# Designing a minibinder against the toxin CcdB

Target, CcdB from Betaproteobacteria: MARFDVYTNPDRSERVHTPFIIDLQNSFLVMLDTFVAVPLRVEAVIPGRLANIHPVFTIAGQDLVMDTPMMATFPKRGLGRPVTNLHSSQLDIQDALDALLGEY

Starting binder, 73 residues: SLEEEFEELKKRIKKNRKKRREKDPDKSNDIKVFALMARVLLAMKEPGDEEKEKMIRMYLKEVKELLDIVEAN

This is the structural model for those sequences.
Amino acid sequence: MARFDVYTNPDRSERVHTPFIIDLQNSFLVMLDTFVAVPLRVEAVIPGRLANIHPVFTIAGQDLVMDTPMMATFPKRGLGRPVTNLHSSQLDIQDALDALLGEY
Amino acid sequence: SLEEEFEELKKRIKKNRKKRREKDPDKSNDIKVFALMARVLLAMKEPGDEEKEKMIRMYLKEVKELLDIVEAN
């Protein structure tokens, strides 16, 4: 797995509104069974979307919002293969992380 | 305290962050992600939550180590 890999959400019950998650971690880090990721969600479930914190990406023909404040640890087990990788969007992703840190 | 440590690291993270993003984007990203995870855990932690305290210290240690590396360059 590599940083910015996008996976189908392993929680089937969430997939209607949260079809994917994005891996933000490139470290062999900590808790080898988990990694840090952010959900990619439909806009309807993001109240008060702010463009700089919640960037939009097209995944498998669908526009999805990176719900950056919902960053969390996810189990590595059950992920499957990545659907795509968003390295080309690295600057937008880092802008979102910077914006979120600035509010604390 | 853990909150004080986080706030001190946050000041270091903000210093020269644009140059860090350009020079070492992988480490810049890890620093931010781990700092944000530490903050989320600090916000969720209740008094005496030893598991969250351990996780927070782990993420802050990684942030410190990464900052030491990028600041030496």

The site combined a hydrophobic patch (target L24, V36, M71, L97, L100 and L101) with a polar rim (target R3, Q94, D95 and D98). Binder helix 2 covered the patch, while helix 1 reached the acidic residues and the target's C-terminus. All structures and binding outcomes here were computed, not measured.

Mutations always refer to the binder. Each variant was compared with the parent sequence, the best design up to that point.

## 1. P25Q + D30W + K32H

Predicted affinity decreased sharply, and no reliable binding mode emerged. Binder D30 had formed a salt bridge with target R3, and binder K32 with target D98. Tryptophan cannot replace the first, and histidine is shorter than lysine and usually neutral, so either loss may have contributed.

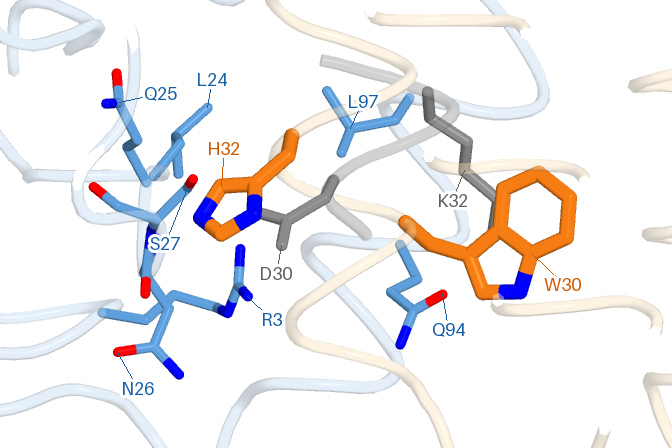
K32H and D30W overlaid on the parent's pose near target R3, Q94 and L97, with old side chains gray, new ones orange and target residues blue. Dashes in these pictures mark polar contacts in a single prediction; the discussion ignores those that don't recur across predictions.

## 2. R21S + D26E + Y59K

This variant was predicted to bind far more weakly, with its placement uncertain. Serine removed the charge that binder R21 had offered target D95 and D98. Glutamate kept the charge of binder D26 but may have reached target R3 differently. Binder Y59 had only grazed the target.

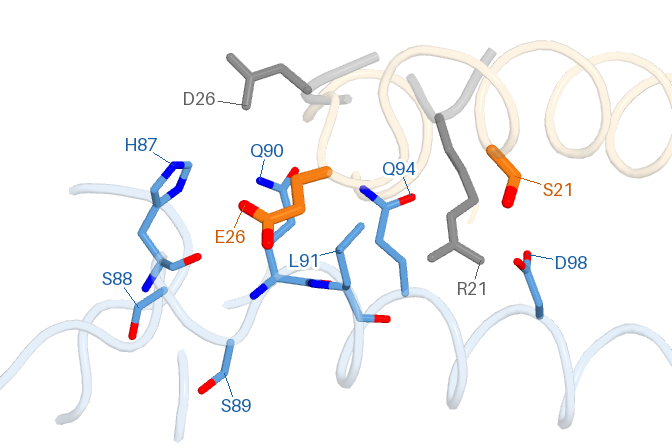
R21S and D26E overlaid on the parent's pose near target Q90, L91, Q94 and D98.

## 3. R17K + N29L + D30V

These mutations were predicted to be highly damaging, leaving no dependable complex. R17K conserved charge, but the other two removed polar side chains: binder N29 had hydrogen-bonded to the backbone of target L24, and binder D30 had paired with target R3.

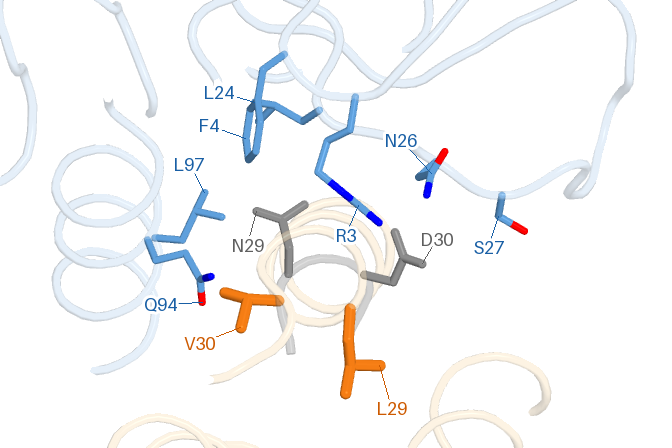
N29L and D30V overlaid on the parent's pose near target R3, L24 and N26.

## 4. K14L + N29Q + F34W

A large decrease in predicted affinity followed, without a trustworthy pose. In helix 2, N29 had rested on target R3 and F34 on target L29, and larger replacements may have crowded them. K14 in helix 1 had made only marginal contact.

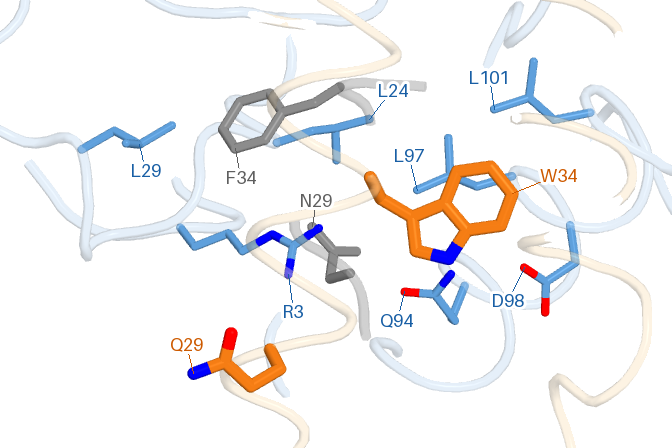
F34W and N29Q with target R3, L24 and L29.

## 5. K32R + F34Y + M37R

The combination was predicted to be severely damaging and could not be placed reliably. K32R and F34Y were conservative. M37R put a charge where methionine had packed against target V36, M71 and A72, making it a plausible but unproven cause.

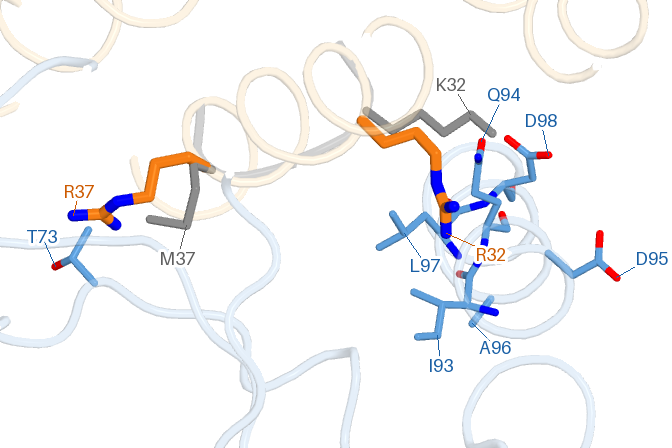
K32R and M37R overlaid on the parent's pose near target T73, Q94, L97 and D98.

## 6. K32L + R39Q

This pair was predicted to be tolerated, and the parent sequence was retained. Binder L32 still packed against target L97 and D98, without lysine's hydrogen bond to target Q94 or its salt bridge. Binder Q39 lost arginine's hydrogen bond to the backbone of target L100. Elsewhere, binder A35 gained contact with target L101, while binder K10 stopped packing on target Y104. Nonpolar packing may have offset the losses.

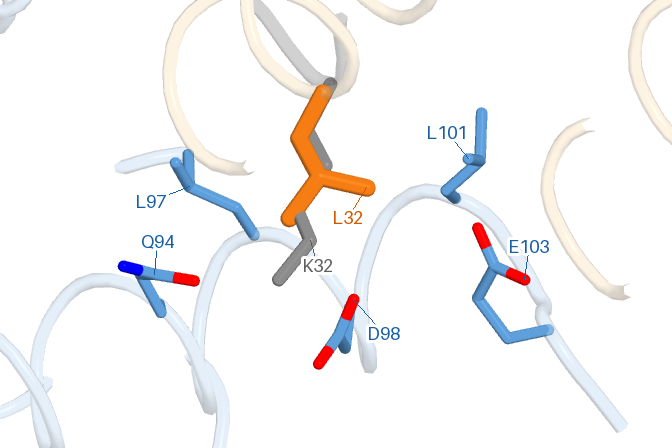
K32L with target Q94, L97, D98 and L101.

## 7. P25L + N29V + F34Y

Predicted affinity increased, and this variant became the parent sequence. Binder V29 gave up asparagine's hydrogen bond but packed against target F4 and Q94 as well as R3. Binder L25 still only brushed target Q90 and Q94, and binder Y34 kept its contact with target L29. Broader packing at position 29 may have outweighed binder R21's lost contacts with target Q94 and D98, although no mutation was tested alone.

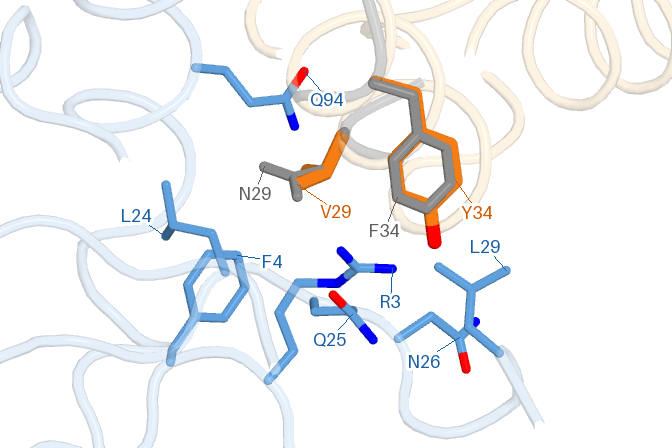
N29V and F34Y with target R3, F4, L29 and Q94.

## 8. R17M + R21M

The double mutant was predicted to bind much more weakly, with no convincing pose. Binder R17 had packed against target D98, while binder R21 had no stable contact in this parent. Removing both positive charges may have weakened attraction to the acidic rim.

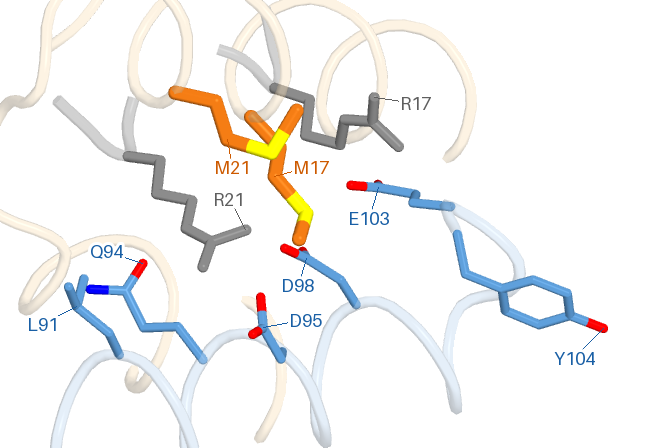
R17M and R21M overlaid on the parent's pose near target D95, D98 and E103.

## 9. R20N + M58L

Predicted affinity decreased steeply, and the binding mode was unresolved. Binder R20 had only skimmed target D98, and M58 in helix 3 had no lasting target contact. These contacts did not explain so large an effect.

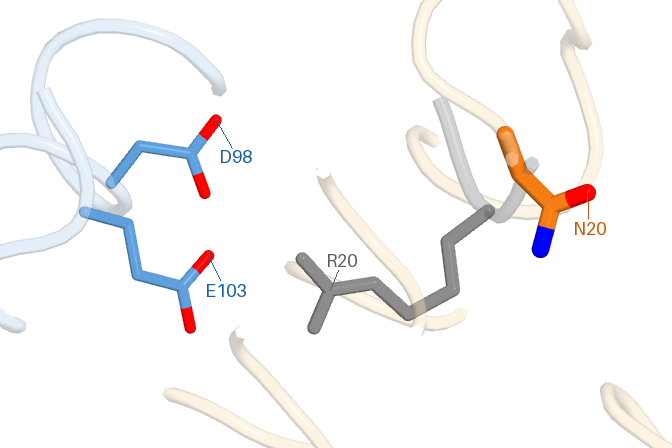
R20N overlaid on the parent's pose near target D98 and E103.

## 10. K14R + S28L + R39K

Predicted affinity was essentially unchanged, so the parent sequence stayed. Binder R14 gained packing against target E103, whereas binder L28 lost serine's hydrogen bond to target Q94. Binder K39, a hydrogen-bond donor like arginine, preserved the link to the backbone of target L100.

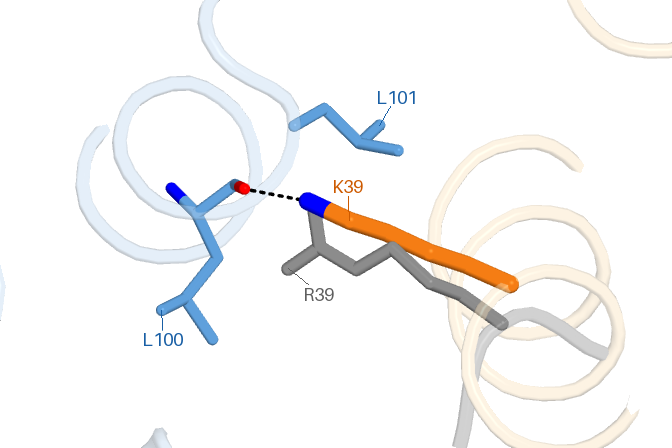
R39K with target L100 and L101.

## 11. K32F + V33Y + Y59F

These substitutions were predicted to be strongly damaging, and no credible pose remained. Binder V33 had nestled against target L24, V36 and M71, where tyrosine may have been too bulky. K32F added another ring beside it and removed lysine's polar bonds, while Y59F altered a marginal contact.

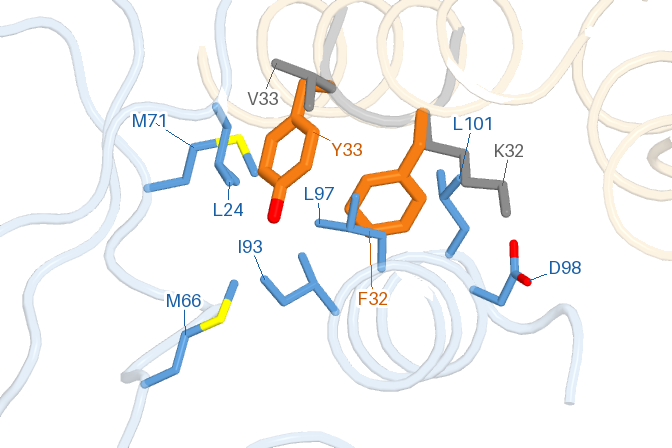
V33Y and K32F overlaid on the parent's pose near target L24, M71, L97 and D98.

## 12. R17Q + Y34M + A35T

Much weaker binding was predicted, with an uncertain orientation. The binder lost a positive charge beside target D98 and an aromatic ring against target L29, and gained a branched, polar side chain near target L101. Their effects could not be separated.

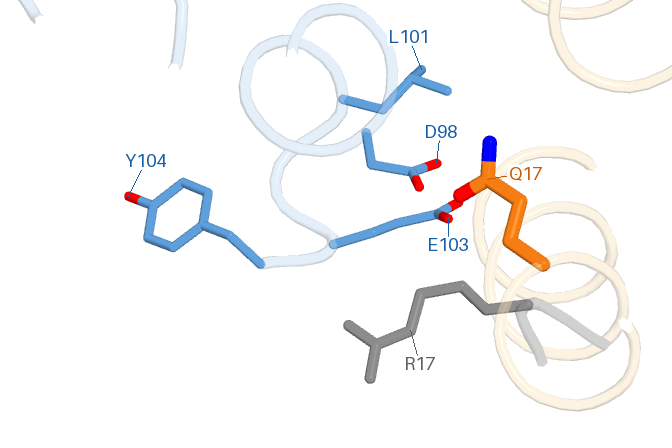
R17Q overlaid on the parent's pose near target D98, L101 and E103.

## 13. E8D + K10L

The variant was predicted to bind more tightly and became the parent sequence. In helix 1, K10 had made only glancing contact with target L101, whereas L10 packed against it. Position 8 had no stable target contact before or after, so the leucine pairing seemed the likelier explanation.

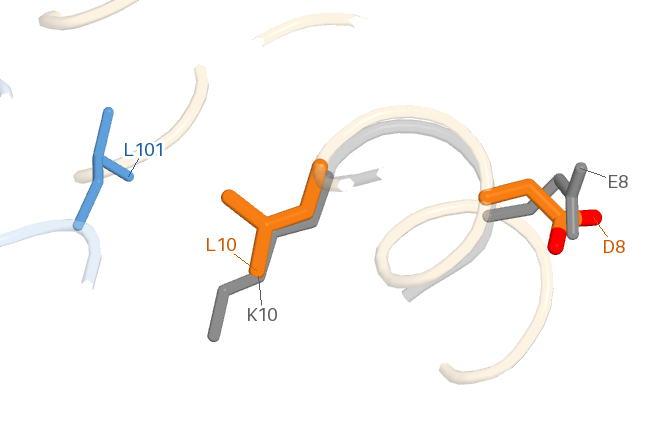
K10L and E8D with target L101.

## 14. V33A + A35F + M55Y

Predicted affinity decreased greatly, and the complex was poorly defined. Alanine at position 33 probably left a gap against target L24, V36 and M71, while phenylalanine at position 35 may have crowded target L101. Binder M55 had only brushed target M31.

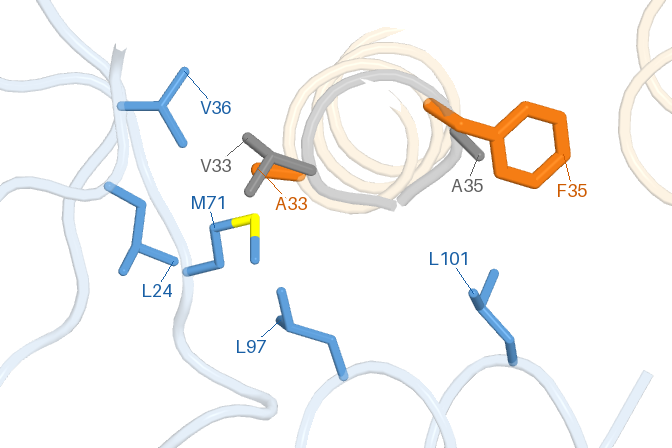
V33A and A35F with target L24, V36, M71 and L101.

## 15. D26A + V33Y + Y59F

This set was predicted to be very damaging, with no reliable placement. D26A removed a salt bridge to target R3. V33Y and Y59F recurred from variant 11, again suggesting, without proving, that a ring fitted poorly at position 33.

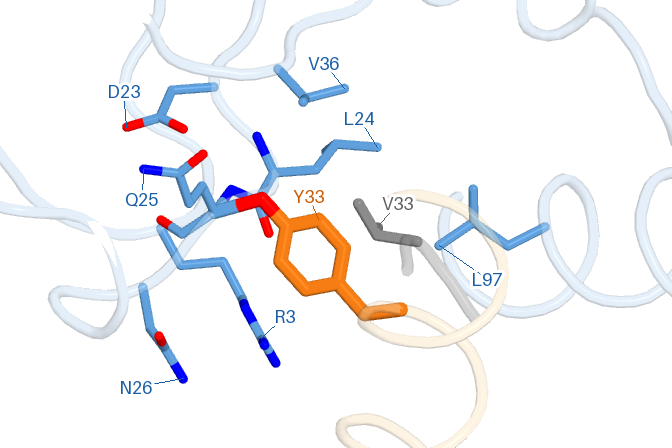
V33Y with target R3, L24, V36 and L97.

## 16. V29I + V33I + M37S

The binder was predicted to bind far more weakly, without a settled pose. The isoleucines enlarged side chains that already fitted against target R3 and F4 (position 29) and target L24 and V36 (position 33). Serine probably could not replace methionine's packing against target M71 and A72.

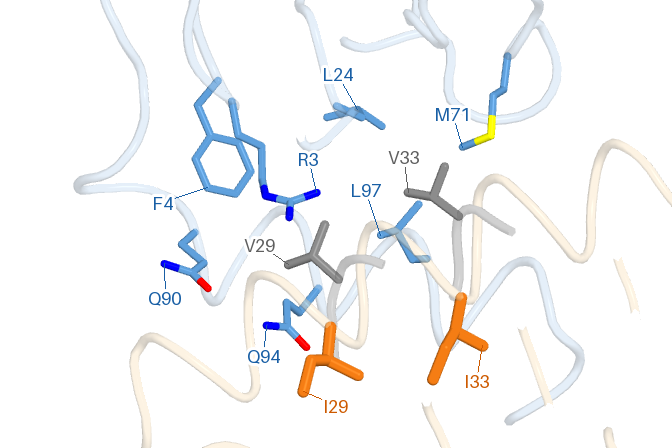
V29I and V33I overlaid on the parent's pose near target R3, F4, L24 and M71.

## 17. K27I + K32L + A72S

These mutations were predicted to be advantageous and were kept. Binder L32 again gave up lysine's polar bonds while packing against target L97 and D98. Positions 27 and 72 made no stable target contact. Binder I13 gained packing against target L101, and binder R17 and R21 formed salt bridges with target D98 and D95, respectively. Binder R20 lost its bridge to target D95, and binder V29 its contact with target F4. Since K32L had been part of a neutral pair in variant 6, any benefit probably depended on context.

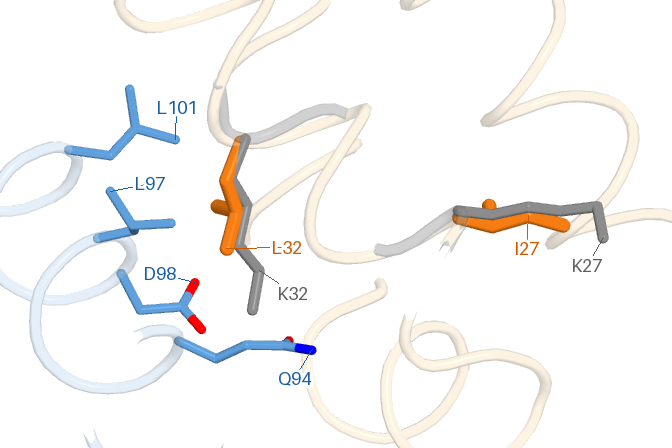
K32L and K27I with target Q94, L97, D98 and L101.

## The final design and what CcdB favored

Variant 17 was the best overall, with a confidently modelled interface and far tighter predicted binding than the starting binder. It carried E8D + K10L + P25L + K27I + N29V + K32L + F34Y + A72S.

Final sequence: SLEEEFEDLLKRIKKNRKKRREKDLDISVDILVYALMARVLLAMKEPGDEEKEKMIRMYLKEVKELLDIVESN

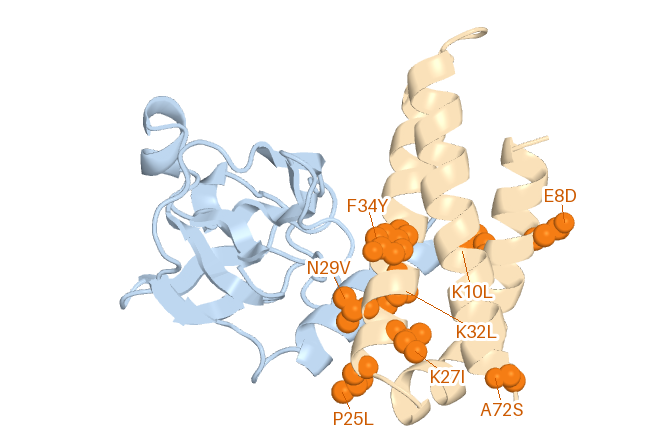
The final complex, with the target pale blue, the binder pale orange and side chains that differ from the start as orange spheres.

The predictions favored well-fitted aliphatic side chains over the hydrophobic patch. Binder V33, L36 and M37 covered its center around target V36 and M71, L32 lay against target L97, and L10, I13 and A35 met target L101. Valine suited binder position 29, beside target R3 and Q94.

At the rim, they favored complementary charges: binder D26 and D30 for target R3, and binder R17, R20 and R21 for target D95 and D98. Binder R39 hydrogen-bonded to the target backbone, although variants with lysine or glutamine there were tolerated.

The changes to avoid were resizing binder V33, enlarging A35, making M37 polar, and removing the aspartates or arginines facing the charged rim. Each appeared only in variants predicted to bind much more weakly, but always alongside other mutations, so these remained inferences.